Nanobody substitutions against an SMI1/KNR4 family protein

The surface our nanobody covers is made mostly of helices and loops, with aromatic and aliphatic side chains lying among charged ones. It belongs to an SMI1/KNR4 family protein from Myroides.

Here is the target: MKEIKSINVALFDQAVEIMKQKFNMEKRPLTKTAEANFIRNFGEEIGTFFINHSYESGWRFGKNLFSQVAFLHGSNFSKYNKEIYKKGYYIIGSGLHDDLIILNLNTGTIGYIDSDLFYRSEKEYTVEELFKDTGLDLGTFYYRSVVEDDNFYGRASDL

And here is the starting nanobody: QVQLQESGGGLVQPGGSLRLSCAASGRLSDSIGASWFRQAPGKEREFVAVAIISSGKTFYADSVQGRFTVSRDDAKNTVYLQMNSLKPEDTAVYYCAIKKALPGSFFKNYWGQGTQVTVSS

The predicted pose of the binder on its target:
């Protein structure tokens, strides 16, 4: 039986509080249209999470970037990334070496795709073949990335 | 399907420059990335450069970083590779490639026929 993990918002918020000790993480309100898109595409719980964590820039939690939310819709729903999204893979940031950080909507977990294989390889593949799952929900992933820093995951090859 | 035609190859002395062009029949804006690969005699084809369409980011093989620049002109549906400070080891057939996401999240490169670059004194 597969369980879909919820975002641990409390742990994510703790990670943000740690980050705020060094950075001014100023929020950037989304447009009404963008908010509606997040709710429609992800439902109220996940959509509300992204709406509440829209900042003026992306932020690197240890090794792992949490991208600027205002631009996530364009990058994920573009005609060249839509096939990934149709399979429930949503790009939310980047790790070391520009590896893609993916929220897998089918499991509620975070994983990586190796950027060299994805962009630079001549080999043919499916996204499922490249995806390396951490098994962690989004909140736990970024919290551990901040507190464990160099001892935490940063790229697909760490898995 | 996408058809690609490279041009601009030729013979050049070490330290010289060439600009390769790749004209695409399909829209570049529908692609994951537009890239260049090369194959020297007796070697496997290797990555040279990519322009990622969604972000505009570019990546280069270490051997060409700082000397080569990939760019594109979406209105002309064309990808370019500006090659400066050419070295004999850059001698190869250069291929343009377009990576597309196909149904089933299947990712495939479409290839041109290649253009020869020869760097020799």
């Amino acid at each position: 039986m597969k369980e879909i993990k919820s975002i641990n918002v409390a742990l994510f918020d703790q990670a943000v509080e740690i980050m705020k000790q060094k950075f001014n993480m100023e929020k950037r309100p989304l447009t009404k249209t963008a908010e509606a898109n997040f709710i429609r595409n992800f439902g109220e719980e996940i959509g509300t999470f992204f709406i509440n964590h829209s900042y003026e820039s992306g932020w690197r939690f240890g090794k792992n970037l949490f991208s600027q939310v205002a631009f996530l819709h364009g990058s994920n729903f573009s005609k060249y990334n839509k096939e990934i999204y149709k399979k429930g893979y949503y790009i939310i940031g980047s790790g070391l070496h520009d590896d893609l950080i993916i929220l897998n909507l089918n499991t509620g977990t975070i994983g990586y795709i190796d950027s060299d294989l994805f962009y630079r390889s001549e080999k043919e593949y499916t996204v499922e073949e490249l995806f390396k799952d951490t098994g962690l929900d989004l909140g736990t992933f970024y919290y551990r990335s901040v507190v464990e820093d160099d001892n935490f995951y940063g790229r697909a090859s760490d898995l | 399907q996408v058809q690609l035609q490279e041009s601009g190859g030729g013979l050049v002395q070490p330290g010289g420059s060439l600009r390769l062009s790749c004209a695409a029949s399909g829209r570049l804006s529908d692609s994951i990335g537009a890239s260049w690969f090369r194959q020297a005699p007796g070697k496997e084809r290797e990555f040279v450069a990519v322009a990622i369409i969604s972000s505009g980011k570019t990546f280069y093989a270490d051997s060409v970083q700082g000397r080569f620049t990939v760019s594109r002109d979406d209105a002309k549906n064309t990808v370019y590779l500006q090659m400066n400070s050419l070295k004999p080891e850059d001698t190869a057939v250069y291929y343009c490639a377009i990576k597309k996401a196909l149904p089933g999240s299947f990712f495939k490169n479409y290839w041109g026929q290649g253009t020869q670059v020869t760097v020799s004194s």

Residues are numbered sequentially along each chain, not by an antibody scheme. Every structure is a computed prediction, and every outcome is calculated from its interface, not measured. Each trial modifies the best design so far, which we call the reference.

We begin with F106V in CDR3, where the phenylalanine rests against the target's E124 and Y125. The substitution is predicted to weaken binding. The variant has no reliable placement on the target, but valine may be too short to cover that loop.

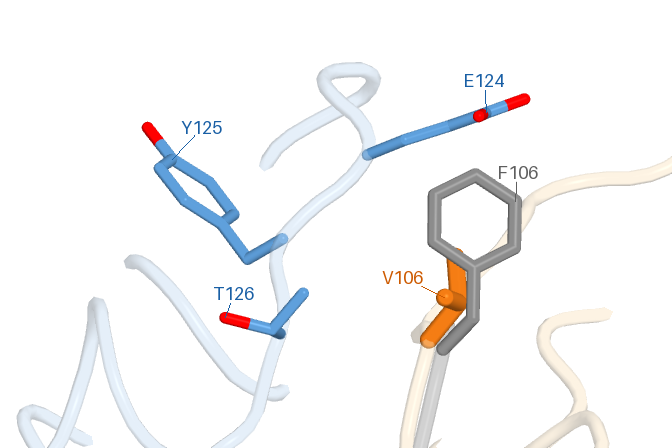
F106V is shown with the old side chain in gray, the new one in orange, and target residues E124, Y125 and T126 in blue. Dashes in these pictures mark polar contacts in a single prediction; the description keeps to bonds found in a majority of the models.

Trial 2 is S31P in CDR1, at a serine that only grazes the target's Y80. It scores below the reference. The binding arrangement is uncertain, and with so little contact to lose, the cost may lie in proline's constraint on the backbone.

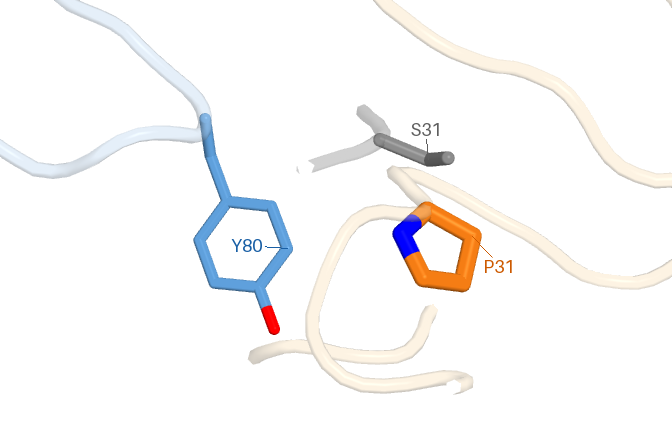
S31P is shown beside target Y80.

Next, K57Y replaces a CDR2 lysine that forms a salt bridge with the target's D98. The predicted effect is negative. We have no trustworthy new contacts to inspect, but a neutral tyrosine cannot keep the charge pairing, a plausible cause.

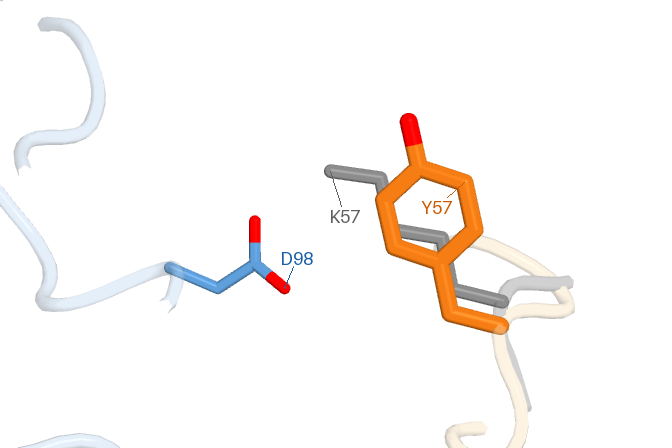
K57Y is shown beside target D98.

Trial 4 is F107A. This CDR3 phenylalanine lies against the target's I84, F118 and Y125, and shares a backbone hydrogen bond with Y125. The variant is expected to be a weaker binder. Its placement is unclear, though alanine probably leaves too much of that hydrophobic patch uncovered.

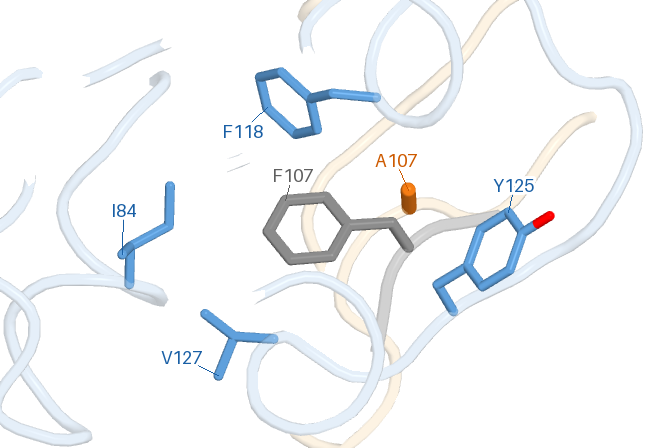
F107A is shown with target I84, F118, Y125 and V127.

With F106M we return to the ring that covers the target's E124 and Y125. This design is predicted to bind more weakly, and yields no dependable complex. Since neither valine nor methionine stands in for it, the flat ring may matter more than hydrophobicity alone.

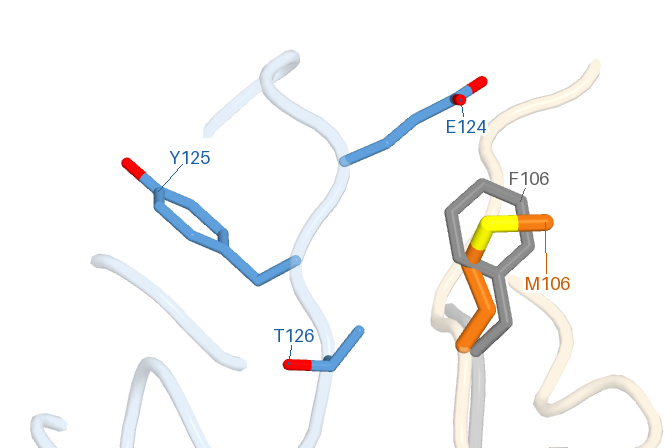
F106M is shown with target E124, Y125 and T126.

Trial 6 is L102V+S105G, both in CDR3. The leucine brushes the target's E83. The serine touches target V127, pairs with its backbone, and hydrogen-bonds to target E128. Together the substitutions are predicted to strengthen binding, and this design becomes the reference.

V102 still only brushes E83, and G105 keeps just the backbone bond. Elsewhere, binder F37 meets target S121, binder P103 meets E83, and the backbone of binder G104 bonds to target K87. The binder's F59, K99 and K108 respectively lose a contact with target R120, a hydrogen bond to S121 and a salt bridge with E124. The loop may be resettling, but we cannot credit either substitution alone.

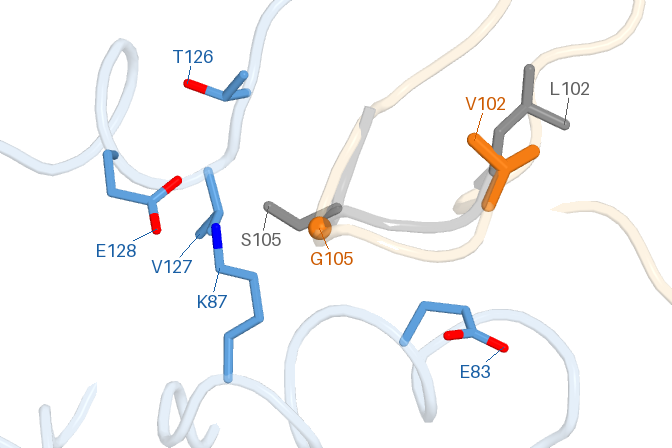
L102V+S105G is shown with target E83, K87, T126, V127 and E128.

Now take N109T. This CDR3 asparagine hydrogen-bonds to the backbone of target E122, while its own backbone bonds to target E124. The variant scores far below the reference and cannot be placed with confidence. Perhaps threonine, which branches right beside the backbone, fits poorly so near the target's loop.

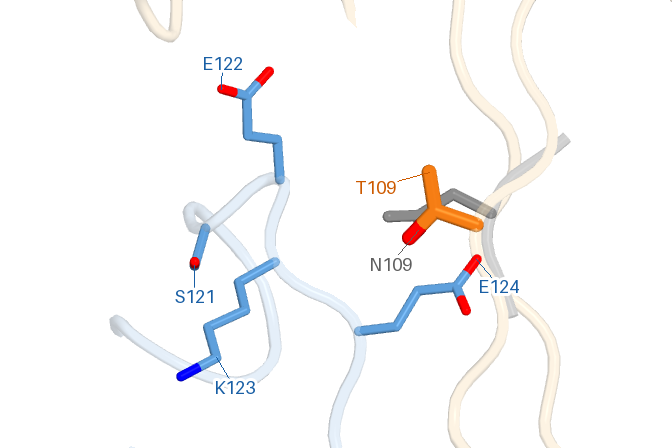
N109T is shown with target S121 through E124.

Trial 8, F107G+N109S, changes that same asparagine along with the phenylalanine, which now contacts target I84, F118, T126, V127 and L130. The predicted effect is strongly negative, with no clear bound arrangement. Removing the hydrophobic side chain probably contributes, as F107A suggests, but the serine's share is unknown.

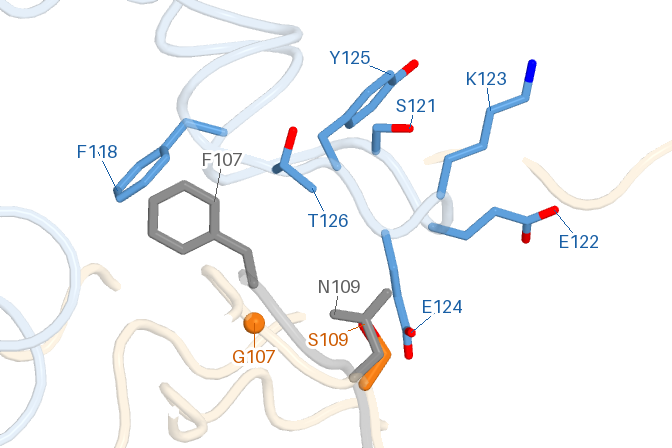
F107G+N109S is shown with target F118 and S121 through T126.

P103E replaces a CDR3 proline that leans on the target's E83. Predicted binding is essentially unchanged, and we keep the reference. The glutamate hardly reaches E83, which suggests that the proline's contact is dispensable and that the like charges can avoid each other.

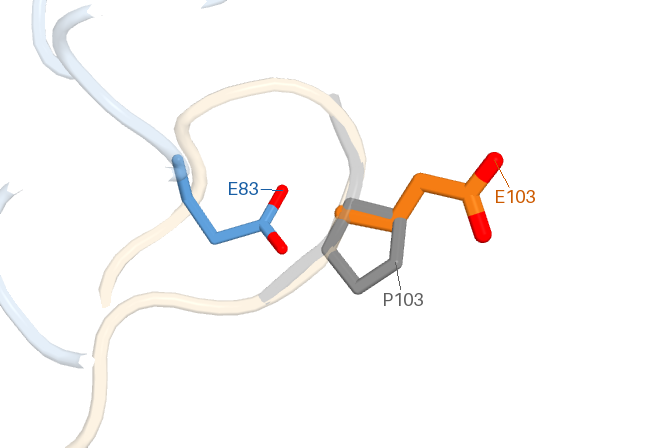
P103E is shown beside target E83.

Trial 10 is G105P, at the glycine whose backbone pairs with that of target V127. It is predicted to weaken binding greatly. No reliable complex emerges, but proline has no amide hydrogen and restricts the backbone, and either feature could disrupt the pairing.

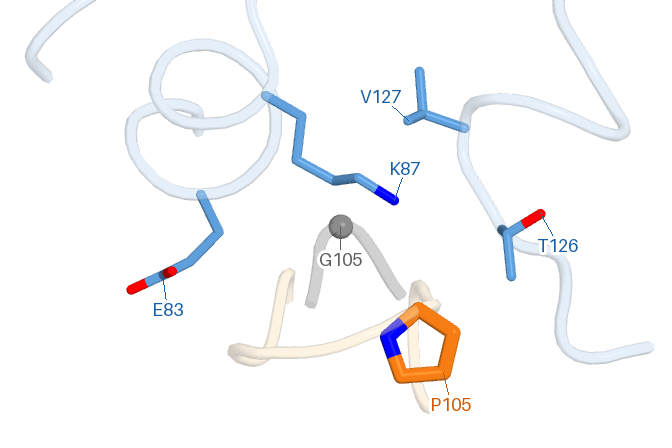
G105P is shown laid onto the reference's bound position, with target E83, K87, T126 and V127.

Then comes D30H+G104Y. The CDR1 aspartate sits against the target's K79, and the CDR3 glycine bonds through its backbone to target K87. The variant is expected to be a much weaker binder. Its contacts are unresolved, so a lost negative charge near K79 and added bulk in CDR3 are both candidate causes.

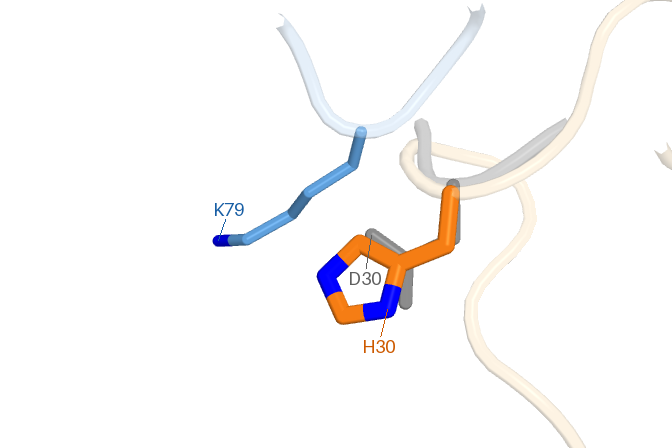
D30H is shown beside target K79.

Trial 12 makes G104Y alone, at that same glycine bonded to K87. It scores below the reference. The tyrosine only skims target E83 and K87, and binder F106 loses its hold on target E124 and Y125, suggesting a distorted loop. The larger drop for the pair implies that D30H adds a cost, at least alongside G104Y.

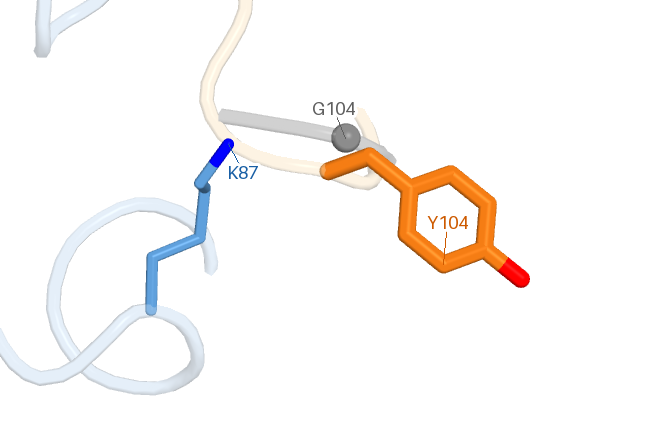
G104Y is shown beside target K87.

N109L revisits the asparagine bonded to the target's E122 and E124. It scores about level with the reference, which stays. Leucine rests on E122 and retains the backbone bond to E124. Binder F59 regains target R120, while binder K99 regains its bond to target S121 and leaves F118. These gains may offset the lost side-chain hydrogen bond, so threonine's problem is more plausibly its shape.

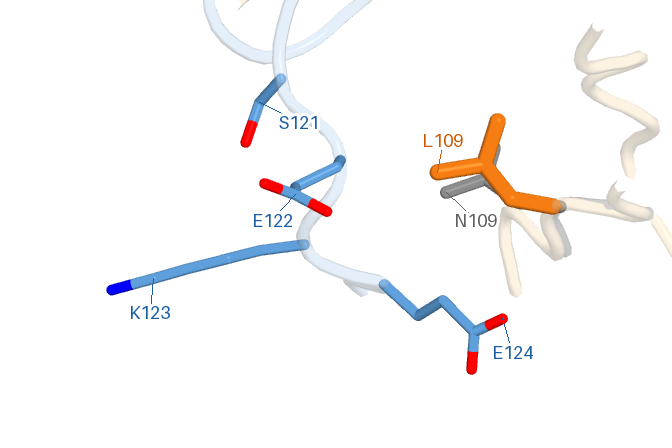
N109L is shown with target S121 through E124.

In trial 14, I52L changes a CDR2 isoleucine in contact with the target's Y119. The variant is predicted to bind more weakly, and its position on the target is uncertain. These side chains are isomers, so the fit against Y119 may depend on where the branch falls.

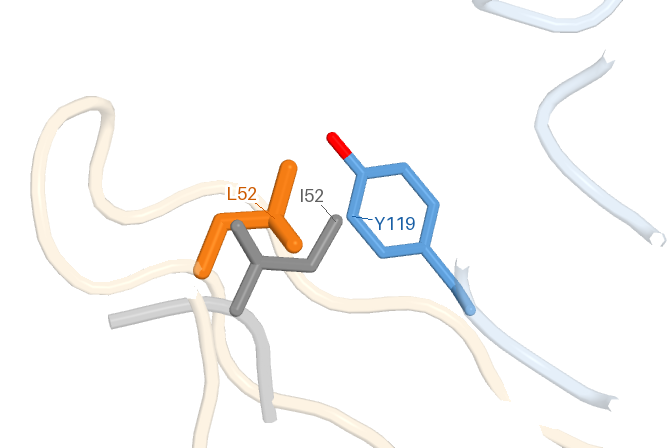
I52L is shown beside target Y119.

Trial 15 is I32D+F107S. The CDR1 isoleucine touches target Y80, F118 and Y119, and the phenylalanine covers the patch around target I84 and F118. This design scores far below the reference and has no convincing placement. Polar groups probably suit these surfaces poorly, though we cannot divide the loss between the substitutions.

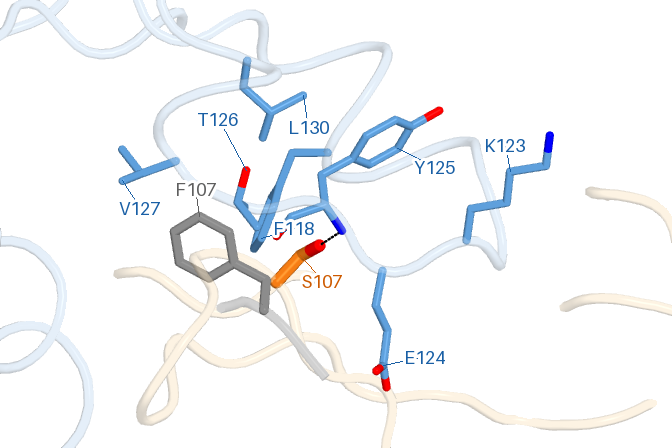
F107S is shown with target F118, K123 through V127, and L130.

G33A adds a methyl group to a CDR1 glycine that has no consistent contact with the target. The predicted effect is positive, and we carry it into the new reference. A33 now lies against target Y119, while binder I32 loses its contact with that ring. The methyl likely fills a small gap beside the tyrosine.

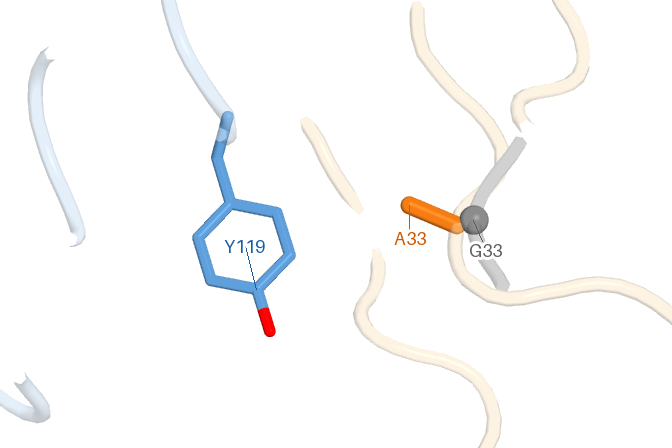
G33A is shown beside target Y119.

Trial 17 is F107L, at the ring touching target I84, F118, T126, V127 and L130. The variant is predicted to bind much more tightly, and becomes the reference. Leucine keeps I84, F118 and the backbone bond to target Y125, giving up the rest. Binder I32 and K99 now reach target Y119, and binder V50 reaches target R120, although binder G104 loses its bond to K87. A somewhat smaller hydrophobic side chain may still cover the patch, as alanine apparently cannot, while letting other parts of the nanobody settle closer.

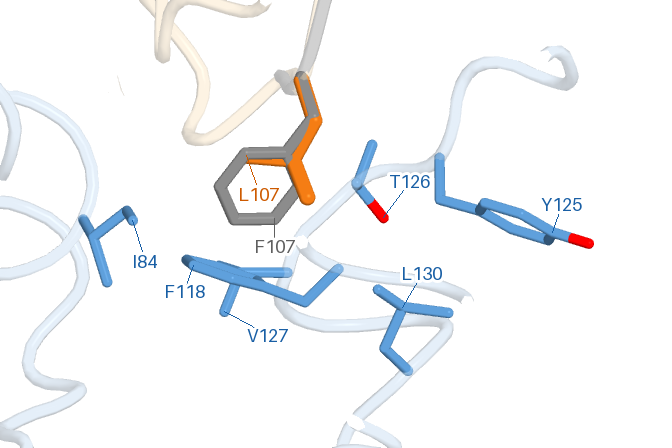
F107L is shown with target I84, F118, Y125, T126, V127 and L130.

F59Y adds a hydroxyl to a CDR2 phenylalanine in glancing contact with the target's D98. The predicted effect is neutral, so the reference stands. The tyrosine does hydrogen-bond to D98, but that bond may only repay the cost of displacing water.

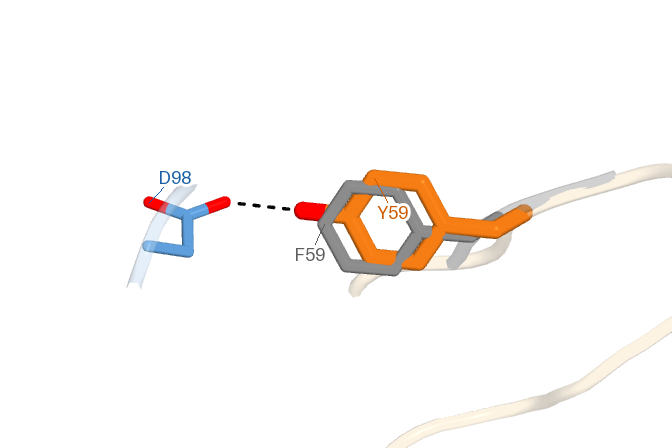
F59Y is shown beside target D98.

The best design overall is therefore G33A+L102V+S105G+F107L. It scores far above the start, and its interface is predicted with confidence.

Here is its sequence: QVQLQESGGGLVQPGGSLRLSCAASGRLSDSIAASWFRQAPGKEREFVAVAIISSGKTFYADSVQGRFTVSRDDAKNTVYLQMNSLKPEDTAVYYCAIKKAVPGGFLKNYWGQGTQVTVSS

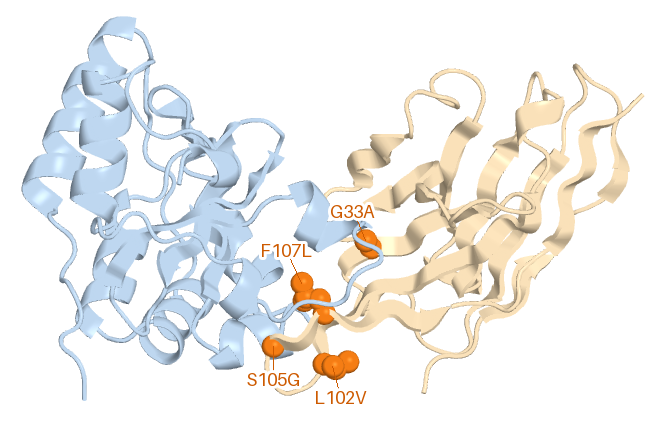
The final complex is shown with the target in pale blue, the binder in pale orange, and side chains that differ from the start as orange spheres.

So what does this target want? The predictions favor closely fitted hydrophobic side chains over its I84, F118 and Y119: on the binder, leucine at 107, alanine at 33, and isoleucine at 52 and probably 32. Along the target's stretch from E122 to V127, they favor backbone hydrogen bonds from binder positions 105, 107 and 109, with phenylalanine at 106 and asparagine or leucine at 109. They also favor keeping the binder's K57 opposite target D98 and, less certainly, its D30 near target K79.

On the binder, they argue against proline at 31 or 105, tyrosine in place of G104, threonine at 109, and very small side chains at 107. On this surface, the predictions reward a side chain that suits the whole interface over one that simply touches more of the target.